Nanobody variants against a Perkinsus truncated hemoglobin

The target was a group 1 truncated hemoglobin from Perkinsus. Its site spanned several helices and adjoining loops, and mixed hydrophobic side chains with polar and charged ones.

Target sequence: MSDKCLFDRMGGAAAVDAAVEKFNEKQVVDPKVGHFFKGKDMSTLKAHQKDFLSYAFGKPGHEYTGRSMKEVHKGLNIKDDEFNAVATNLENTLKELNVPAGETSEAMQIVEGQRKNIVGQ

Starting nanobody (VHH) sequence: EVQLVESGGGLVQPGGSLTLSCAASGFSVSNYFMAWYRQAPGKKRELVAGIYEGGFTQYMDSVKGRFTISRDNAKNSVYLQMNSLRAEDTAVYYCAREDLSGRAFDSSHHWGQGTLVTVSS

This is the structural model for those sequences.
């Protein structure tokens, strides 16, 4: 039986760590969204991204006590095209890390589920 | 008034160990993301280790397996156990409480005054 959670199927903590690093390399130079990261503490941001993604992908035993996606994006007025750019950067990251197409698609569906909590907040 | 008081820094030889302590007052450490940051000369302050409200921990890659963050809620304190110290760990170490606002792209913190760790033979 290999019906493990997405987190394990993607390669566990090491895969999430690598994804967060490569994802943010794309984010900071992206002309659509790079401005959000100017002057920000990237080390803390990456830690929070790893925490959330580990939870979202179903890491066994992971208790998520961080603030909701809606709460952390309140007042930022994120637009749909900005969300789309972020999602594309993550999808390309997973492909570059050789995450299989099925797991990549599942991960991107989870990310899409966050749109309502991020856009227009 | 929020206060964070670090202690435990000092001079230690490579391979040695130190325990840093952070005594907090004015809030409960269990209700916030608590973290240790460090700043070496000429470098940006960077996250070393963090502990979330639910107990989940994060570490920068270079310290994984060598450093352990923990907290004692009864003493309202956070600790950093540093083992197998290396010259590159030389820095001023800061205890920090992350404020609950702006986590998505902007983190603000309450900082302690810092404690110097020097790893030298």
């Amino acid at each position: 039986m290999s019906d493990k959670c997405l987190f394990d199927r993607m390669g566990g903590a090491a895969a999430v760590d690598a994804a967060v690093e490569k994802f943010n390399e794309k984010q900071v130079v992206d002309p659509k969204v790079g401005h959000f990261f100017k002057g920000k503490d990237m080390s803390t941001l990456k830690a929070h991204q790893k925490d959330f993604l580990s939870y979202a992908f179903g890491k066994p035993g992971h208790e998520y006590t961080g603030r909701s996606m809606k709460e952390v994006h309140k007042g930022l007025n994120i637009k749909d095209d900005e969300f789309n750019a972020v999602a594309t950067n993550l999808e390309n990251t997973l492909k570059e890390l050789n995450v299989p197409a099925g797991e990549t698609s599942e991960a991107m569906q989870i990310v899409e589920g966050q749109r309502k909590n991020i856009v227009g907040q | 008034e929020v206060q964070l008081v670090e202690s435990g820094g000092g001079l230690v030889q490579p391979g040695g160990s130190l325990t840093l302590s952070c005594a907090a007052s004015g809030f409960s450490v269990s209700n916030y993301f608590m973290a240790w940051y460090r700043q070496a000369p000429g470098k940006k302050r960077e996250l070393v280790a963090g502990i979330y409200e639910g107990g989940f921990t994060q570490y920068m890659d270079s310290v994984k397996g060598r450093f352990t963050i923990s907290r004692d809620n009864a003493k309202n304190s956070v600790y950093l156990q540093m083992n197998s110290l290396r010259a590159e760990d030389t820095a001023v170490y800061y205890c920090a409480r992350e404020d609950l606002s702006g986590r998505a792209f902007d983190s603000s913190h309450h900082w302690g005054q810092g404690t110097l760790v020097t790893v030298s033979s």

All structures were modeled, and every outcome was a prediction drawn from the modeled interface rather than a measurement. Residues were numbered sequentially along each chain, not by an antibody scheme.

At the start, the nanobody's CDR2 lay against target Ala47, His48, Asp51, His62 and Thr65, while CDR3 reached residues including Phe36, Phe37, Lys40, Val72 and His73. Each candidate was made from, and compared with, the best design so far, termed the working design.

1. Y52V/A104V/D106N was predicted to impair binding severely. Binder Tyr52 had hydrogen-bonded to target His48 and the Ala47 and His48 backbone, Ala104 had met target Val72 and His73, and Asp106 had rested against target Lys40. Valine could not supply the tyrosine's hydroxyl, but the candidate had no reliable placement and no single edit could be blamed.

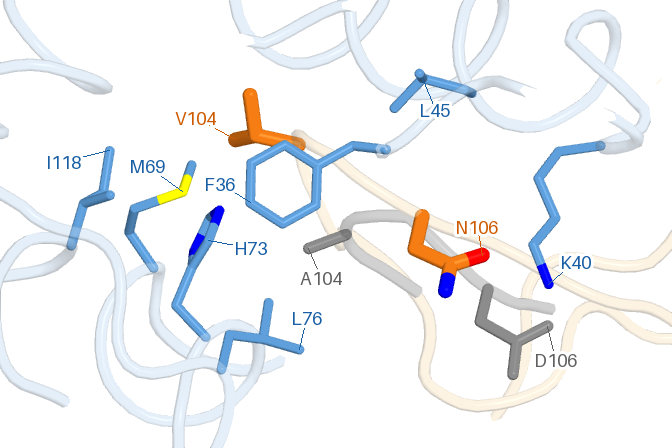
Binder edits A104V/D106N near target Lys40, Met69 and His73, with old side chains gray, new ones orange and target residues blue. These views use one predicted model apiece and draw its polar contacts as dashes; the discussion ignores those that don't recur across predictions.

2. G54A scored far below the working design. The backbone of binder Gly54, in CDR2, had hydrogen-bonded to target Thr65, and with alanine no dependable complex emerged. This turn may have needed a backbone conformation that alanine adopts poorly.

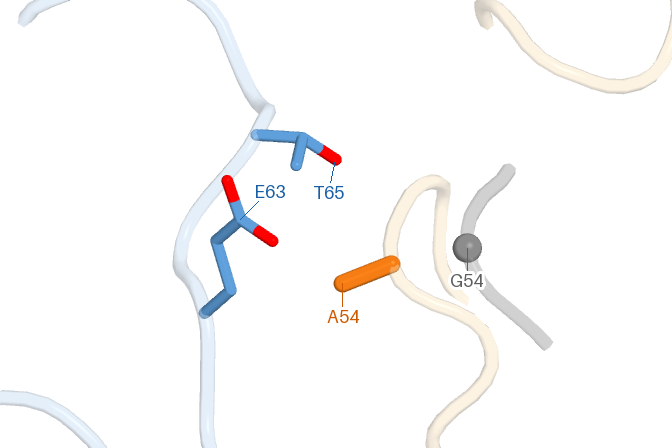
Binder edit G54A beside target Glu63 and Thr65.

3. F33S/Q58Y/D106E was predicted to destabilize the complex greatly. Binder Phe33, Gln58 and Asp106 had contacted target His48, Ala47 and Lys40, respectively, and their replacements could not be located with confidence. Losing the CDR1 ring beside His48 was one possible cause.

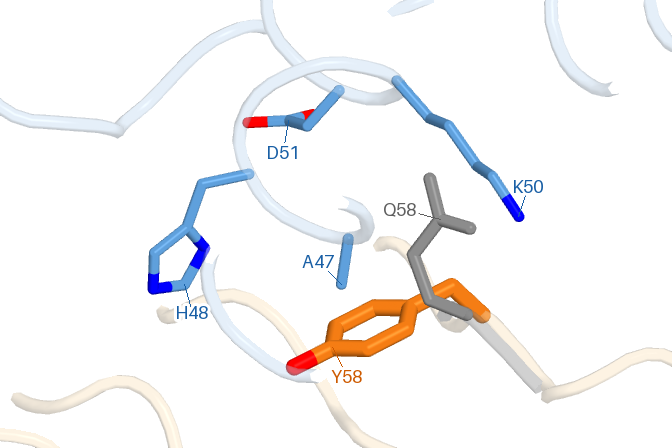
Binder edit Q58Y, overlaid on the earlier pose, near target Ala47 and Asp51.

4. With F105I, a large impairment of binding was predicted. Binder Phe105, in CDR3, had nestled among target Phe36, Phe37, Lys40 and Leu76, whereas the isoleucine candidate found no convincing position. Hydrophobicity alone seemed insufficient, and a smaller, branched side chain probably fitted this aromatic patch poorly.

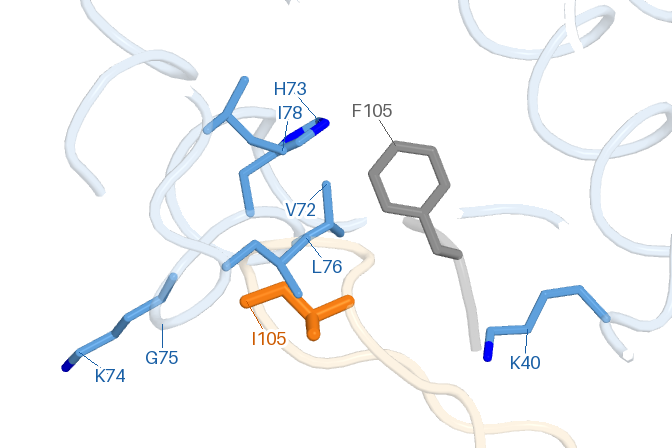
Binder edit F105I, overlaid on the earlier pose, near target Lys40, His73 and Leu76.

5. F56R/L100D/F105W scored far below the working design. Binder Phe56 had lain against target Asp51 and His62, and Leu100 against target Arg67. Both became charged while the ring at 105 grew, and without a trustworthy model the lost nonpolar contact could not be separated from possible crowding.

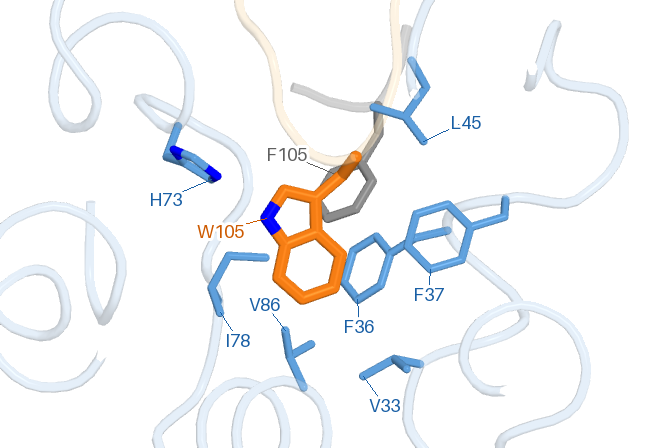
Binder edit F105W among target Phe36, Phe37, His73 and Ile78.

6. L100F/R103D/F105G was predicted to impair binding sharply. Glycine removed the binder's ring from the target Phe36 patch, and aspartate reversed the charge of binder Arg103, which had grazed target Arg67 and Val72. Either could have contributed, as could the bulkier residue 100, but the new contacts remained uncertain.

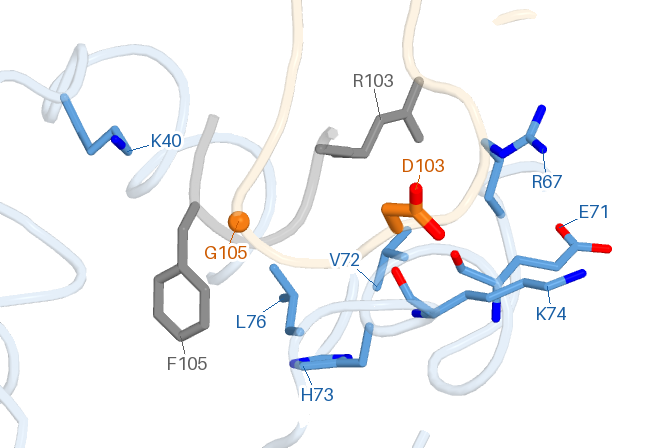
Binder edits R103D/F105G, overlaid on the earlier pose, near target Arg67, Val72 and Leu76.

7. R103E alone was predicted to destabilize the complex severely. The faint contacts of binder Arg103 with target Arg67 and Val72 did not explain so large an effect, and the glutamate candidate gave no reliable arrangement to inspect.

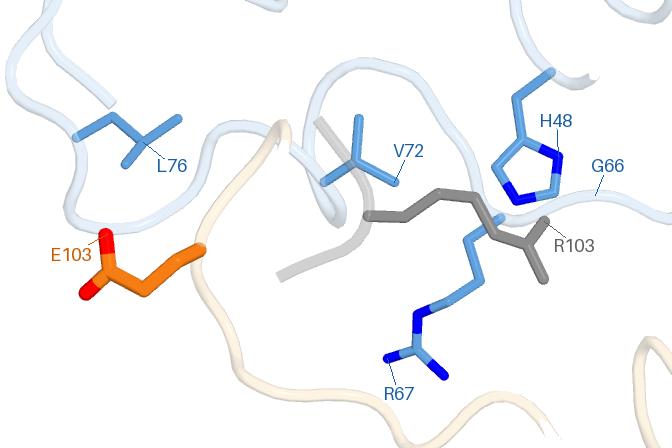
Binder edit R103E, overlaid on the earlier pose, near target His48, Arg67 and Val72.

8. N31K/G54N/A104Y was predicted to improve binding and became the working design. Where binder Ala104 had touched target Val72 and His73, Tyr104 reached His48, Phe52, Met69 and Val72. Binder Asn54 lay against target Thr65 and hydrogen-bonded to the Tyr64 backbone, replacing glycine's bond to Thr65, while residue 31 made no steady contact in either form. Elsewhere, binder Gly102 gained a main-chain hydrogen bond with target Val72, and binder Tyr52 and Phe105 reached target Thr65 and His73, respectively. Better filling of a largely hydrophobic recess by tyrosine was a plausible reason, although no edit was isolated.

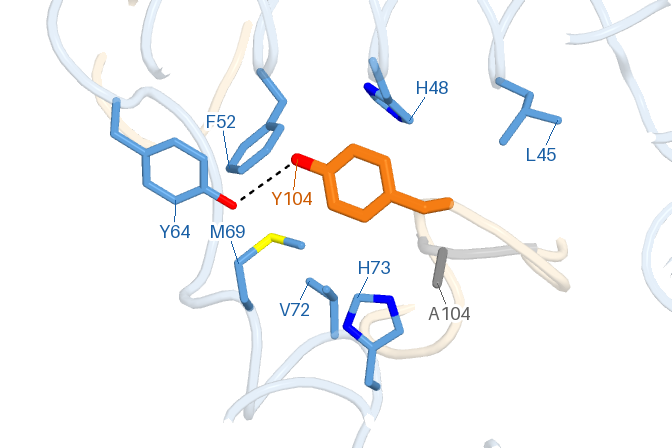
Binder edit A104Y among target His48, Phe52, Met69 and Val72.

9. R103P scored far below the new working design. Binder Arg103 had by then settled against target His48 and Val72, and the proline candidate could not be placed securely. Proline presumably gave up those contacts and constrained the CDR3 backbone next to Tyr104.

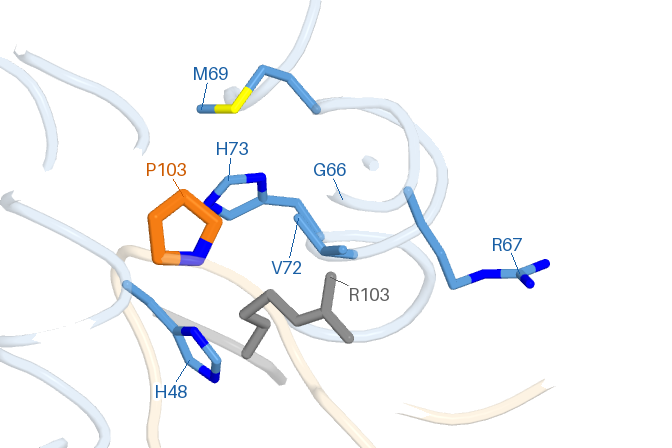
Binder edit R103P, overlaid on the earlier pose, near target His48 and Val72.

10. Y104L was predicted to impair binding greatly. The binder's tyrosine had spanned target His48, Phe52, Met69 and Val72, whereas leucine yielded no credible complex. The recess appeared to favor a long, flat ring over a shorter aliphatic group.

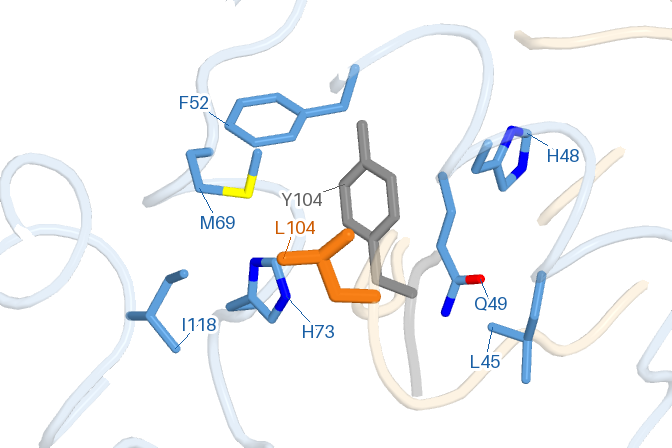
Binder edit Y104L among target His48, Phe52, Met69 and His73.

11. L100Y scored below the working design. Binder Leu100 had rested against target Arg67, but tyrosine only brushed Arg67 and Glu71, and binder Phe56 exchanged target Glu63 for Asp51. Leucine perhaps fitted along the arginine's aliphatic stem more readily than a rigid ring did.

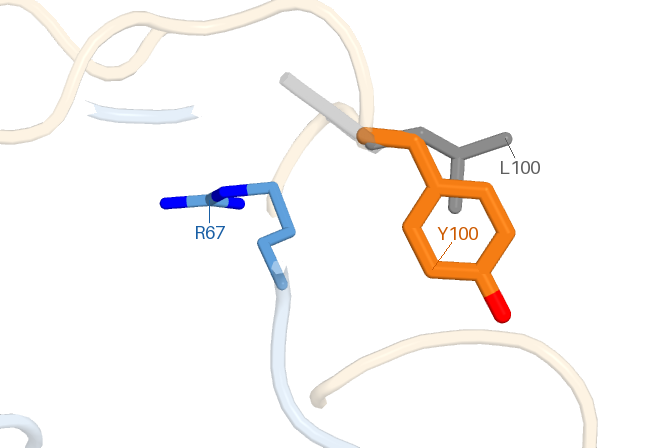
Binder edit L100Y beside target Arg67, with the old binder overlaid on the new pose.

12. For R103D/Y104F/F105G, strong destabilization of the complex was predicted. These adjacent binder residues had covered much of the site, with Phe105 alone meeting target Phe36, Phe37, His73, Leu76 and Ile78. No dependable model resulted, and the accompanying edits masked any cost of removing the Tyr104 hydroxyl.

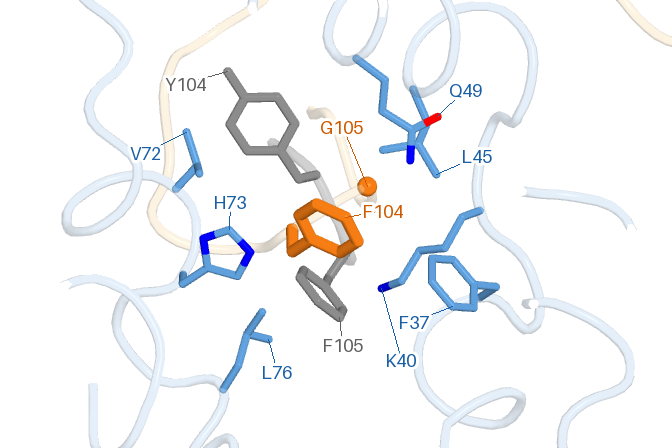
Binder edits Y104F/F105G near target Phe37, Leu45, His73 and Leu76.

13. F33H/E53Q/N54I scored far below the working design. Binder Phe33 had contacted target His48, Glu53 had skimmed target Thr65 and Arg67, and Asn54 had bonded to the target Tyr64 backbone. Isoleucine's side chain could not make that bond and may have strained the turn, but the candidate's placement was uncertain and the cause unresolved.

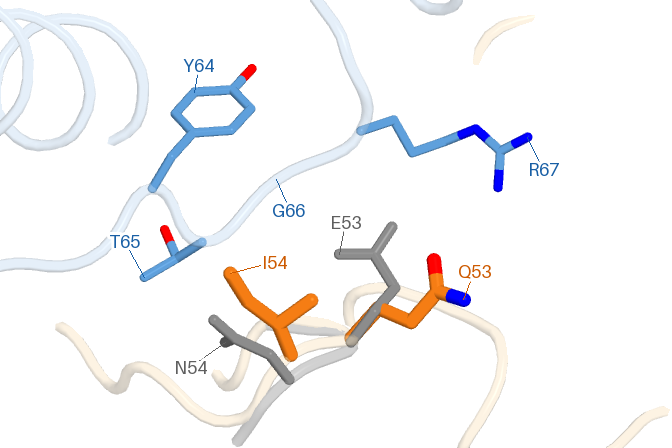
Binder edits E53Q/N54I, overlaid on the earlier pose, near target Tyr64, Thr65 and Arg67.

14. Q58H was predicted to stabilize the complex greatly and was carried into the working design. Binder Gln58, in CDR2, had made only glancing contact with target Ala47 and Asp51. Histidine sat against both and hydrogen-bonded to Asp51. Its compact ring probably suited this helix face by offering a surface to the alanine methyl and a donor to the carboxylate.

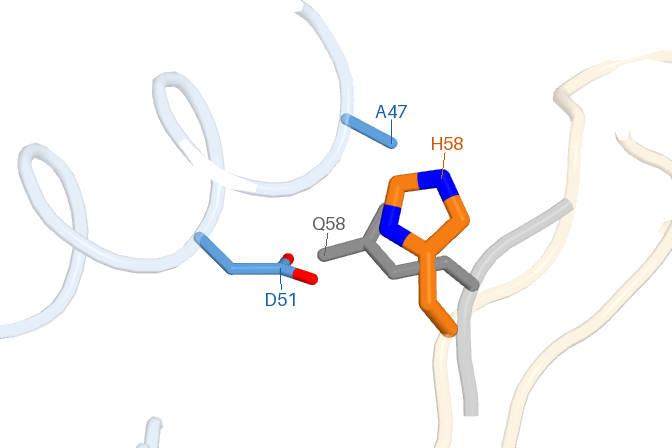
Binder edit Q58H beside target Ala47 and Asp51.

15. F33H on its own was predicted to impair binding severely. Binder Phe33 had leaned on target His48, and with histidine no reliable orientation was found. A smaller, more polar ring seemed a poor substitute here, consistent with the earlier candidates carrying serine or histidine at this position.

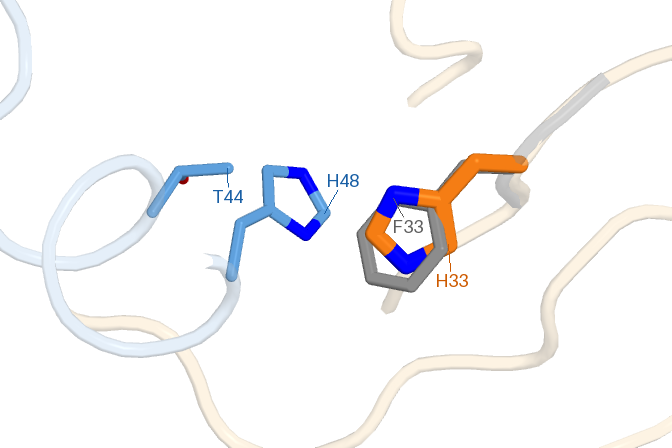
Binder edit F33H, overlaid on the earlier pose, near target Thr44 and His48.

16. E53S/G102K/F105L scored far below the working design. The binder shifted, and its Ser53 bonded to target Thr65 where glutamate had touched Gly66. Binder Lys102 made a backbone bond to target Arg67 in place of glycine's bond to Val72. Binder Leu105 kept target Phe36 but traded His73, Ile78 and Val86 for Phe37, Lys40 and Leu45, and binder Ser101 lost its bond to the target Lys74 backbone. Gains elsewhere, including a salt bridge from binder Lys64 to target Asp17, apparently did not offset the disturbed CDR3.

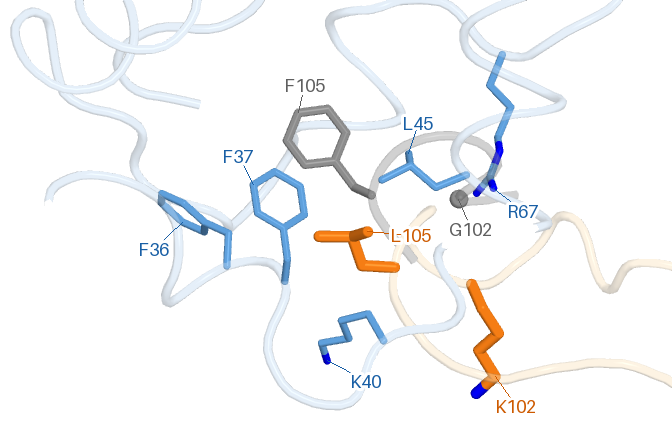
Binder edits G102K/F105L near target Phe36, Phe37 and Arg67, with the old binder overlaid on the new pose.

17. N54A/F56Y/L100F was predicted to destabilize the complex greatly. Binder Ala54 touched target Glu63 instead of bonding to Thr65, Tyr56 added hydrogen bonds to the target backbone from Gly61 to Glu63, and Phe100 retained leucine's contacts with target Arg67. The binder moved, however, and its Ser101, Gly102 and Tyr104 lost contacts with target Lys74, Val72 and His73, respectively. The new CDR2 bonds may have come at the expense of CDR3 seating.

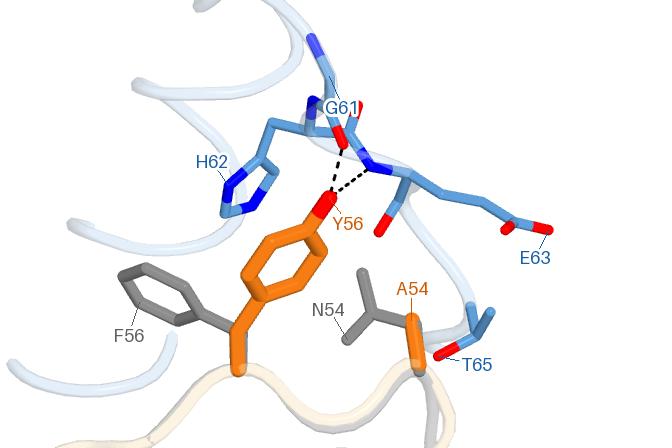
Binder edits N54A/F56Y near target Gly61, His62, Glu63 and Thr65, with the old binder overlaid on the new pose.

The best design overall was candidate 14, carrying N31K/G54N/Q58H/A104Y. It scored far above the start, and its interface was predicted with moderate confidence.

Final sequence: EVQLVESGGGLVQPGGSLTLSCAASGFSVSKYFMAWYRQAPGKKRELVAGIYENGFTHYMDSVKGRFTISRDNAKNSVYLQMNSLRAEDTAVYYCAREDLSGRYFDSSHHWGQGTLVTVSS

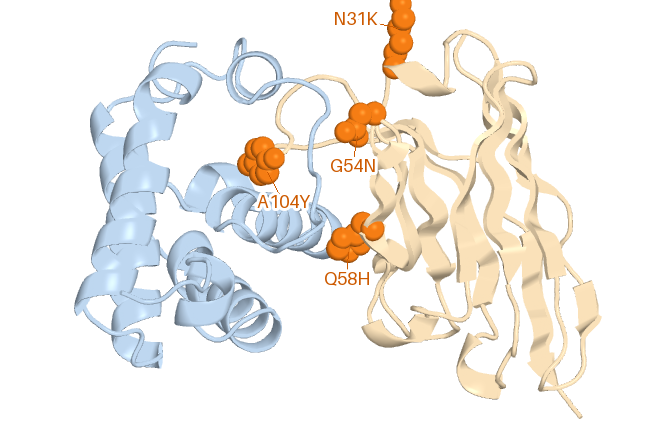
The final complex, with the target pale blue, the binder pale orange and side chains differing from the start as orange spheres.

Against this target, the predictions favored an aromatic pair in the binder's CDR3: Tyr104 against target His48, Phe52 and Met69, with a hydrogen bond to Tyr64, and Phe105 against target Phe36, His73, Ile78 and Val86. They also favored binder Phe33 and Arg103 beside target His48, a hydrogen-bonding His58 at target Asp51, and aliphatic Leu100 along target Arg67. Binder position 54 accommodated glycine or asparagine, both suited to tight turns. Support for binder Tyr52, Gly102 and Asp106 came only from contacts and combined edits.

The single changes to avoid in the binder, by these predictions, were aliphatic replacements for the rings at 104 and 105, histidine at 33, alanine at 54, glutamate or proline at 103 and, less strongly, tyrosine at 100. Extra polar contacts were not favored when they came with the loss of CDR3's hydrogen bonds to the target backbone at Val72 and Lys74.